# Substitutions in an antibody Fv against a DivIVA domain-containing protein

Our target was a DivIVA domain-containing protein from Nocardioides.

Target sequence: MDGTYDAQAGTRFPTTKWREGYDVASVDEFVARAERAVSFRDGSVRSEDVEQVRFAPVRWRTGYDMDAVDTHLEQLASQLKGIES

Starting Fv: VH: QVQLVQSGAEVKKPGSSVKVSCKASGGFSSSIAVSWVRQAPGQGLEWMGGIIIIFGITNYAQKFQGRVTITADESTSTAYMELSSLRSEDTAVYYCARRERRGPGDGVRRRRDLGIWGQGTTVTVSS VL: QSALTQPASVSASPGQSITISCTGTSSDIGRLDYVSWYQQHPGKAPKLLIFDVNKRPSGVSHRFSGSKSGNTASLTISGLQAEDEADYYCSSYVGINTWVFGTGTKVTVL

Computed backbone of the complex, before any changes:
């Protein structure tokens, strides 16, 4: 594994310290809510909420790999849209 | 210098199919998705569909649903658009365009634009 | 999904400012803040001018600016120059890697 990817047990996404990442707590909170909305099909998070969400950048401390999070958000938006149609 | 290089011009008969390729010279690593947009002579830009590369998730404009198939091969950094049951109205220039993961204007803002375009592929449908 | 409505043509003299409208609905322009503008010279591929309503990519002149109110987005070209003579298209990102384009506006520099 090169130094740009740091997968840790128990994290939702790979982490990084050496470049900007997303705030871990913010991502975990939002993704947990969105995943529950997919499971329960209850409209509590909508596809457009996923399209608009922004996470604070962090640097010089542990954050989530932005590409991994962005990729997952694309999948969540698609899943939620399928439920909403 | 990322460039999208498309396959060459095609002349097709009605009822046939065309498959246009779009190769990313710098690879797909910075891209999240590819779209196909066409432009008939003297007409405007018309979005046909796109693919989210890593998942192969496709969306198509309703007008083309059932006639268009978009695929991507990450190992060769090439996207493809195949349009079947061609009609004279399908005569157009076909562009591929690339959606980047993040742009220079906001380092954490996910992009929702088509920032990089291929040179276009002219497809002529005539009997 | 109907195309976004733009004026067919706009003309002005060098040095003047023009504004191109792009009108859609609450399902596209009015829904998300992801409007882009593209410039296309004859025989050329489109070039991105504005993204996210009002953001300029690196290398795009400060003479180009964008705005949005309700279901209408606008592109303003100030200090019009001869090289601005081109076709201009808006687009709205409507979610799930899907776009709607405007009808296009031909800008003529008199």
């Amino acid at each position: 594994m090169d130094g740009t990817y740091d997968a840790q047990a128990g994290t939702r996404f790979p982490t990084t310290k050496w470049r900007e990442g997303y705030d871990v707590a913010s991502v975990d909170e939002f993704v947990a809510r969105a995943e529950r909305a997919v499971s329960f099909r209850d409209g509590s998070v909508r596809s457009e909420d996923v399209e608009q969400v922004r996470f604070a950048p962090v640097r010089w401390r542990t954050g989530y790999d932005m590409d991994a999070v962005d990729t997952h958000l694309e999948q969540l938006a698609s899943q939620l849209k399928g439920i909403e149609s | 210098q990322v460039q999208l290089v498309q396959s060459g011009a095609e002349v097709k008969k009605p009822g046939s199919s065309v498959k246009v390729s779009c190769k990313a010279s710098g690879g797909f690593s910075s891209s999240i998705a590819v779209s196909w947009v066409r432009q008939a002579p003297g007409q405007g830009l018309e979005w046909m569909g796109g693919i989210i590369i890593i998942f192969g998730i496709t969306n198509y404009a309703q007008k083309f649903q059932g006639r268009v198939t978009i695929t991507a091969d990450e190992s060769t950094s090439t996207a493809y658009m195949e349009l079947s049951s061609l009609r004279s109205e399908d005569t157009a220039v076909y562009y591929c365009a690339r959606r980047e993961r993040r742009g220079p204007g906001d380092g954490v803002r996910r992009r929702r634009d088509l920032g990089i375009w291929g040179q276009g592929t002219t497809v002529t449908v005539s009997s | 999904q109907s195309a976004l409505t733009q004026p067919a043509s706009v003309s002005a003299s060098p040095g003047q400012s023009i504004t191109i409208s792009c009108t859609g609905t609450s399902s596209d322009i009015g829904r998300l803040d992801y409007v882009s503008w593209y410039q296309q010279h004859p025989g050329k591929a489109p070039k991105l001018l504005i993204f996210d309503v009002n953001k300029r990519p690196s290398g795009v002149s400060h003479r180009f600016s964008g705005s949005k109110s309700g279901n209408t987005a606008s592109l303003t070209i100030s200090g019009l120059q001869a090289e601005d003579e081109a076709d201009y298209y808006c687009s709205s990102y409507v979610g799930i890697n899907t776009w709607v384009f405007g009808t296009g506006t031909k800008v003529t520099v008199l």

Every structure and binding outcome here was computed, and none was measured.

## 1. H:arginine 112 to tyrosine

We began in CDR-H3 with H:arginine 112 to tyrosine, which the calculation disfavored. (H: and L: mark the antibody's heavy and light chains, each numbered sequentially; target residues have no prefix.) The arginine had formed a salt bridge with Glu51 and a hydrogen bond to its backbone. The uncharged tyrosine only grazed Glu74, so losing the hold on Glu51 was the likely cost.

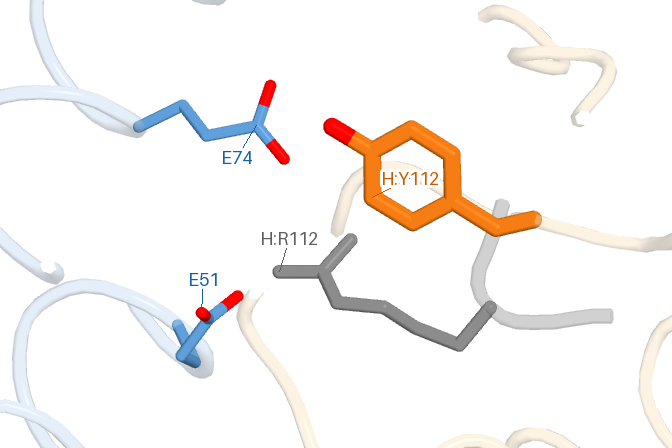
H:arginine 112 (gray) to tyrosine (orange), with the target's Glu51 and Glu74 in blue. Throughout, dashed lines are the polar contacts of just the one model drawn; the text goes by what most predictions agree on, which may be fewer bonds.

## 2. L:leucine 32 to threonine

In CDR-L1, L:leucine 32 to threonine made no appreciable difference, so the parent sequence, our best so far, stayed. Both side chains rested against Gln52, suggesting that a smaller, polar residue could serve here. Elsewhere, H:Arg102 lost its salt bridge to Asp67 without evident penalty.

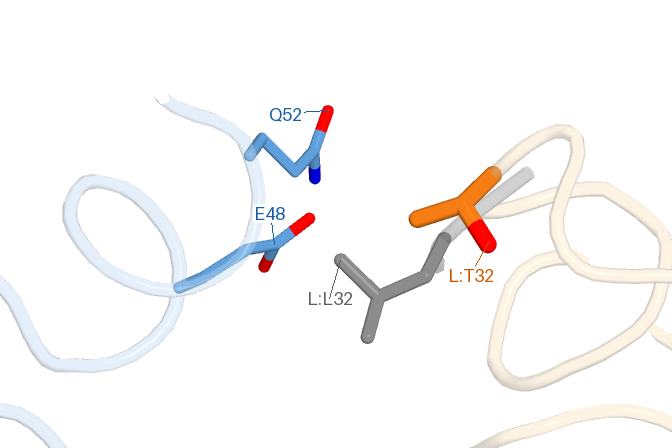
L:leucine 32 to threonine, beside Glu48 and Gln52.

## 3. H:arginine 110 to lysine

The calculation was indifferent to H:arginine 110 to lysine, in CDR-H3, and it was not kept. Lysine gave up the packing against Asp70 and Leu73 but preserved the hydrogen bonds to the backbone of Val50, Glu51 and Val53. Either long, positive side chain could apparently reach that backbone.

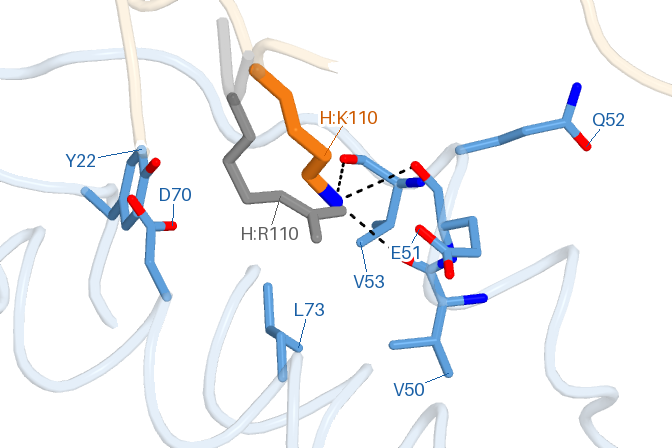
H:arginine 110 to lysine, with Val50, Glu51, Val53, Asp70 and Leu73.

## 4. H:isoleucine 57 to leucine

Changing H:isoleucine 57 to leucine, in CDR-H2, was favored by the calculation, and this candidate became the parent sequence. The two isomers differ in where they branch, and each merely brushed Ser78. The contacts did not explain the gain.

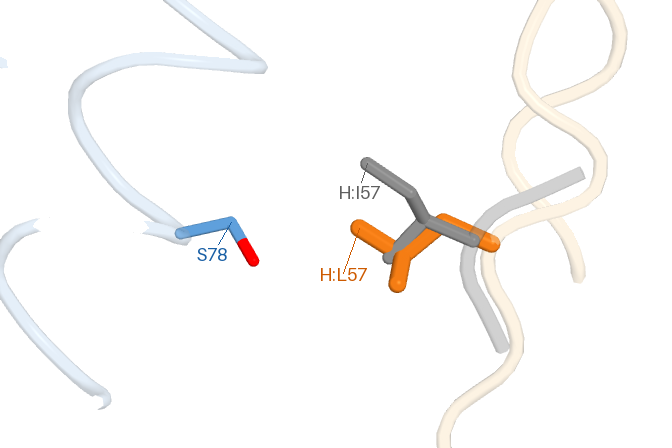
H:isoleucine 57 to leucine, near Ser78.

## 5. H:arginine 99 to tyrosine

At the base of CDR-H3, H:arginine 99 to tyrosine was strongly disfavored. Arginine had made a salt bridge with Glu74, on a target helix, whereas tyrosine found no lasting partner. The damage seemed to spread along that helix: despite new contacts elsewhere, H:Ile32 came off Glu74, H:Ile54 off Thr71 and H:Phe55 off Gln75.

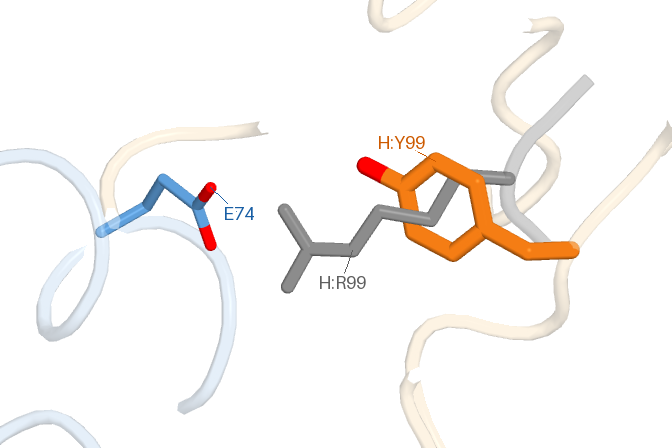
H:arginine 99 to tyrosine, with Glu74.

## 6. H:valine 108 to serine

The CDR-H3 substitution H:valine 108 to serine came out level with the parent sequence and was not carried forward. Serine lay against Tyr22 and Pro57, as valine had, and added a hydrogen bond to the backbone of the target's Phe55. An extra hydrogen bond was thus no guarantee of progress.

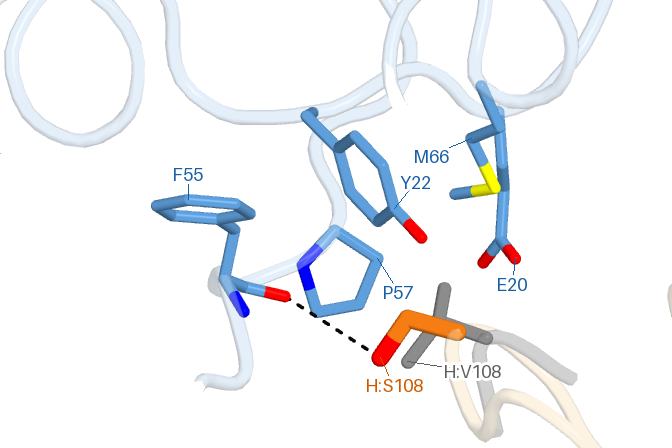
H:valine 108 to serine, with the target's Tyr22, Phe55 and Pro57.

## 7. H:arginine 110 to valine

The calculation disfavored H:arginine 110 to valine. In the parent sequence, arginine hydrogen-bonded to the backbone of Val50 and Val53 and lay against Asp70 and Leu73. Valine kept only the Asp70 contact. Since lysine had been tolerated without that packing, the missing hydrogen bonds were the likelier problem.

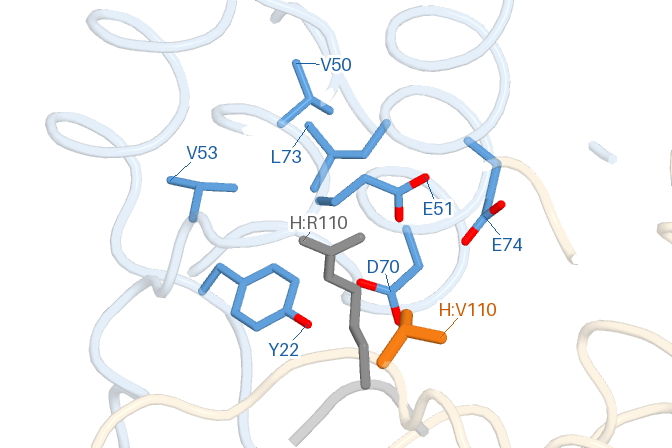
H:arginine 110 to valine, with Val50, Val53, Asp70 and Leu73.

## 8. L:arginine 31 to asparagine

Back in CDR-L1, L:arginine 31 to asparagine was disfavored. Arginine had paired with Glu48, although it also sat near the positive Lys81. Asparagine removed both interactions and made a hydrogen bond to Gln52 through its own backbone. The salt bridge was apparently worth more than the new bond and the relief from repulsion together.

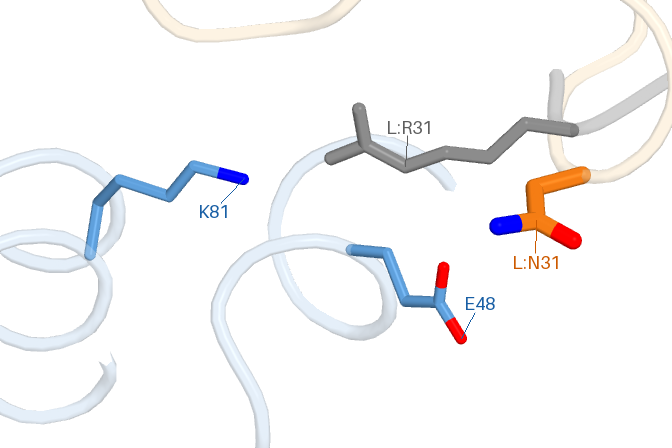
L:arginine 31 to asparagine, with Glu48 and Lys81.

## 9. H:arginine 99 to serine

The candidate carrying H:arginine 99 to serine was heavily disfavored. Short and neutral, serine lost the Glu74 salt bridge and made no consistent contact. Again H:Ile32 left Glu74 and H:Ile54 left Thr71, while H:Ser30 and H:Ser31 gained hydrogen bonds to Asp67. This suggested that the heavy chain had shifted along the helix.

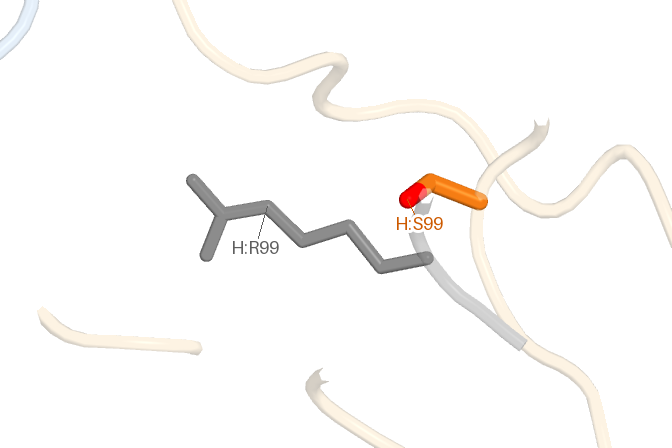
H:arginine 99 to serine, with the old binder laid onto the new pose and no target residue close enough to draw.

## 10. H:arginine 110 to glycine

Taking H:arginine 110 to glycine was disfavored by a wide margin. Without a side chain, the position lost its bonds to Val50 and Val53 and its Leu73 contact, and scarcely reached Asp70. Nearby, H:Arg101 lost its hydrogen bond to Thr71 and H:Arg102 its salt bridge to Asp67. Glycine may have loosened the whole loop, which would explain why it cost more than valine.

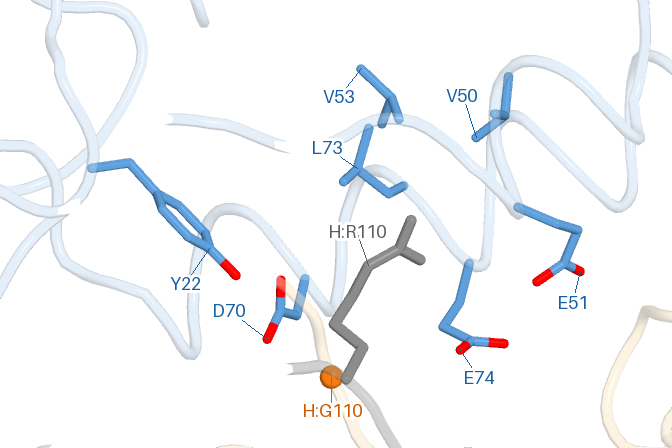
H:arginine 110 to glycine, with Val50, Val53, Asp70 and Leu73.

## 11. L:leucine 32 to arginine

Next came L:leucine 32 to arginine, which the calculation strongly disfavored. Leucine had nestled against Glu48 and Gln52 in the parent sequence; arginine skimmed both and formed no salt bridge. Given that threonine had been tolerated, this spot probably suited a compact, neutral side chain, even with an acid nearby.

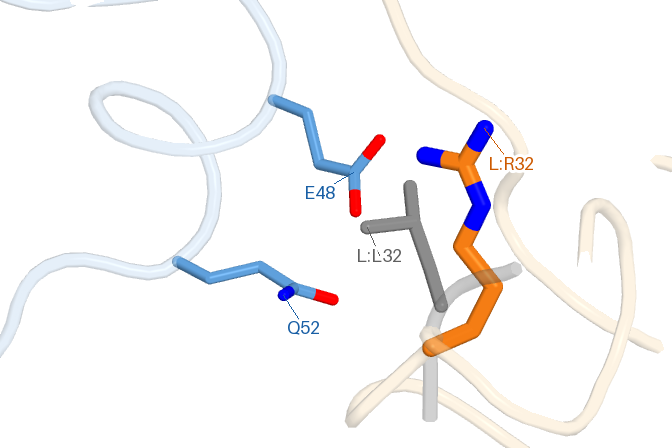
L:leucine 32 to arginine, beside Glu48 and Gln52.

## 12. H:arginine 99 to lysine

The substitution H:arginine 99 to lysine was sharply disfavored. Lysine retained the Glu74 salt bridge, so charge alone was not enough. As with tyrosine and serine, H:Ile32 lost Glu74 and H:Ile54 lost Thr71. Arginine's reach and flat guanidinium group may have set a geometry that let those isoleucines sit on the helix.

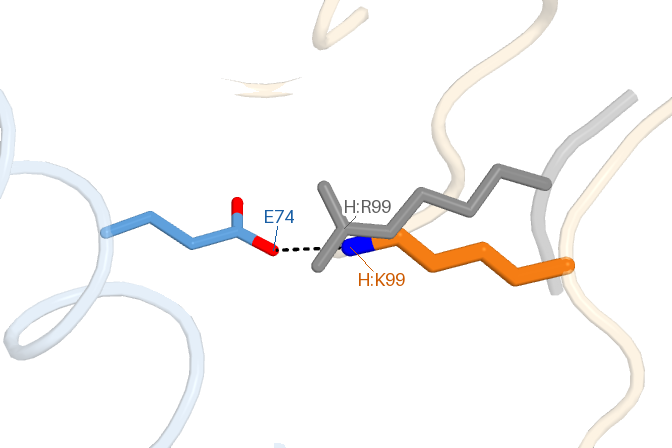
H:arginine 99 to lysine, with Glu74.

## 13. L:tyrosine 34 to histidine

In CDR-L1, L:tyrosine 34 to histidine was greatly disfavored. Tyrosine had hydrogen-bonded to the backbone of Glu51, while histidine made only glancing contact with Glu51 and Gln52. Histidine can donate a hydrogen bond too, but it was presumably too short to replace the tyrosine hydroxyl.

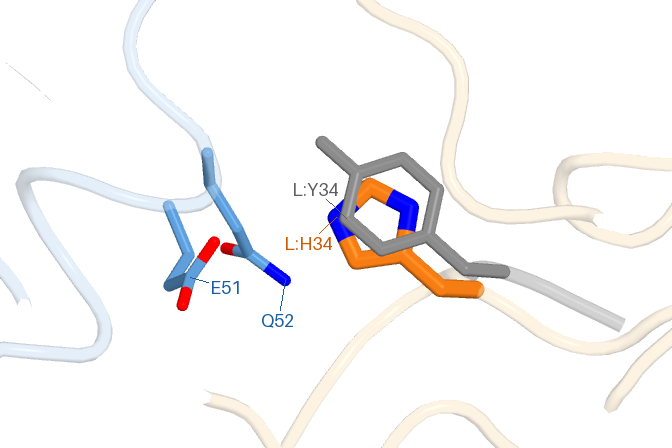
L:tyrosine 34 to histidine, with Glu51 and Gln52.

## 14. H:isoleucine 32 to phenylalanine

Moving to CDR-H1, H:isoleucine 32 to phenylalanine was strongly disfavored by the calculation. Isoleucine had leaned on Glu74, but phenylalanine met Asp67, about two helical turns away. Hydrogen bonds from H:Arg101 to Thr71 and from H:Arg112 to the Glu51 backbone disappeared. The bulkier ring probably could not fit without displacing the antibody.

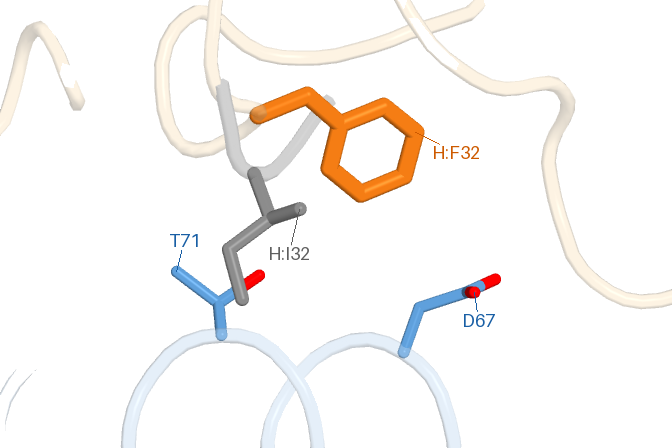
H:isoleucine 32 to phenylalanine, near Asp67 and Thr71, with the old binder laid onto the new pose.

## 15. H:arginine 102 to tyrosine

In CDR-H3, H:arginine 102 to tyrosine was favored and joined the parent sequence. Arginine had touched Met66 and formed salt bridges with Asp67 and Asp70, yet tyrosine had no persistent target contact. Its own contacts therefore did not explain the gain. However, H:Arg109 now engaged those same residues, and it exchanged a like-charge approach to Arg54 for a hydrogen bond through its own backbone. The benefit may have come from this rearrangement of the loop.

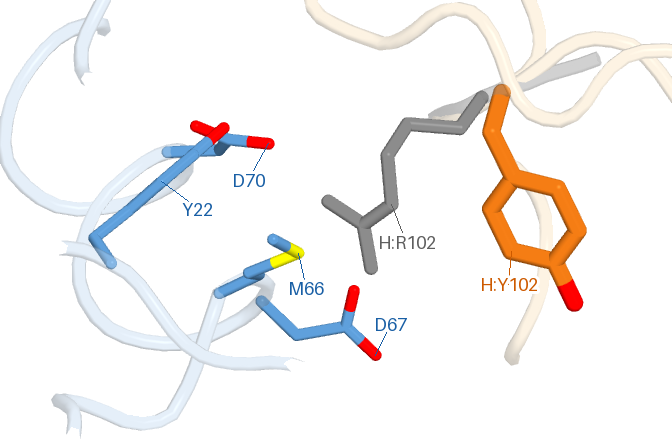
H:arginine 102 to tyrosine, with Tyr22, Met66, Asp67 and Asp70.

## What this target asked of a binder

The best design overall combined H:isoleucine 57 to leucine with H:arginine 102 to tyrosine. The calculation favored it over the starting Fv, and its interface was predicted with confidence.

Final Fv: VH: QVQLVQSGAEVKKPGSSVKVSCKASGGFSSSIAVSWVRQAPGQGLEWMGGIIIIFGLTNYAQKFQGRVTITADESTSTAYMELSSLRSEDTAVYYCARRERYGPGDGVRRRRDLGIWGQGTTVTVSS VL: QSALTQPASVSASPGQSITISCTGTSSDIGRLDYVSWYQQHPGKAPKLLIFDVNKRPSGVSHRFSGSKSGNTASLTISGLQAEDEADYYCSSYVGINTWVFGTGTKVTVL

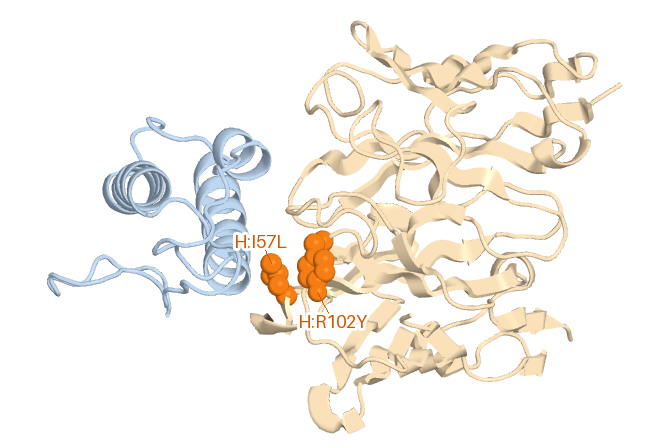
The whole final complex, with the target pale blue, the binder pale orange and the side chains that differ from the start as orange spheres.

The predictions favored precisely placed positive side chains against this acidic, largely helical surface: H:Arg99 at Glu74, H:Arg112 at Glu51, L:Arg31 at Glu48 and, in the final design, H:Arg109 at Asp67 and Asp70. They also favored side chains long enough to hydrogen-bond to the target backbone around Glu51, namely L:Tyr34 and H:Arg110. Lysine could stand in for H:Arg110, but not for H:Arg99.

Around these, H:Ile32, H:Ile54 and H:Phe55 provided hydrophobic packing against Thr71, Glu74 and Gln75, while L:Tyr93 and L:Ile96, both left untested, held Glu51. Threonine was acceptable in place of L:Leu32, and serine in place of H:Val108.

The changes to avoid, by these predictions, were replacing H:Arg99, neutralizing H:Arg112 or L:Arg31, shortening the backbone-binding side chains until they no longer reached, and introducing phenylalanine at H:Ile32 or arginine at L:Leu32. Both favored substitutions left those anchors in place, and their new side chains had little or no contact with the target.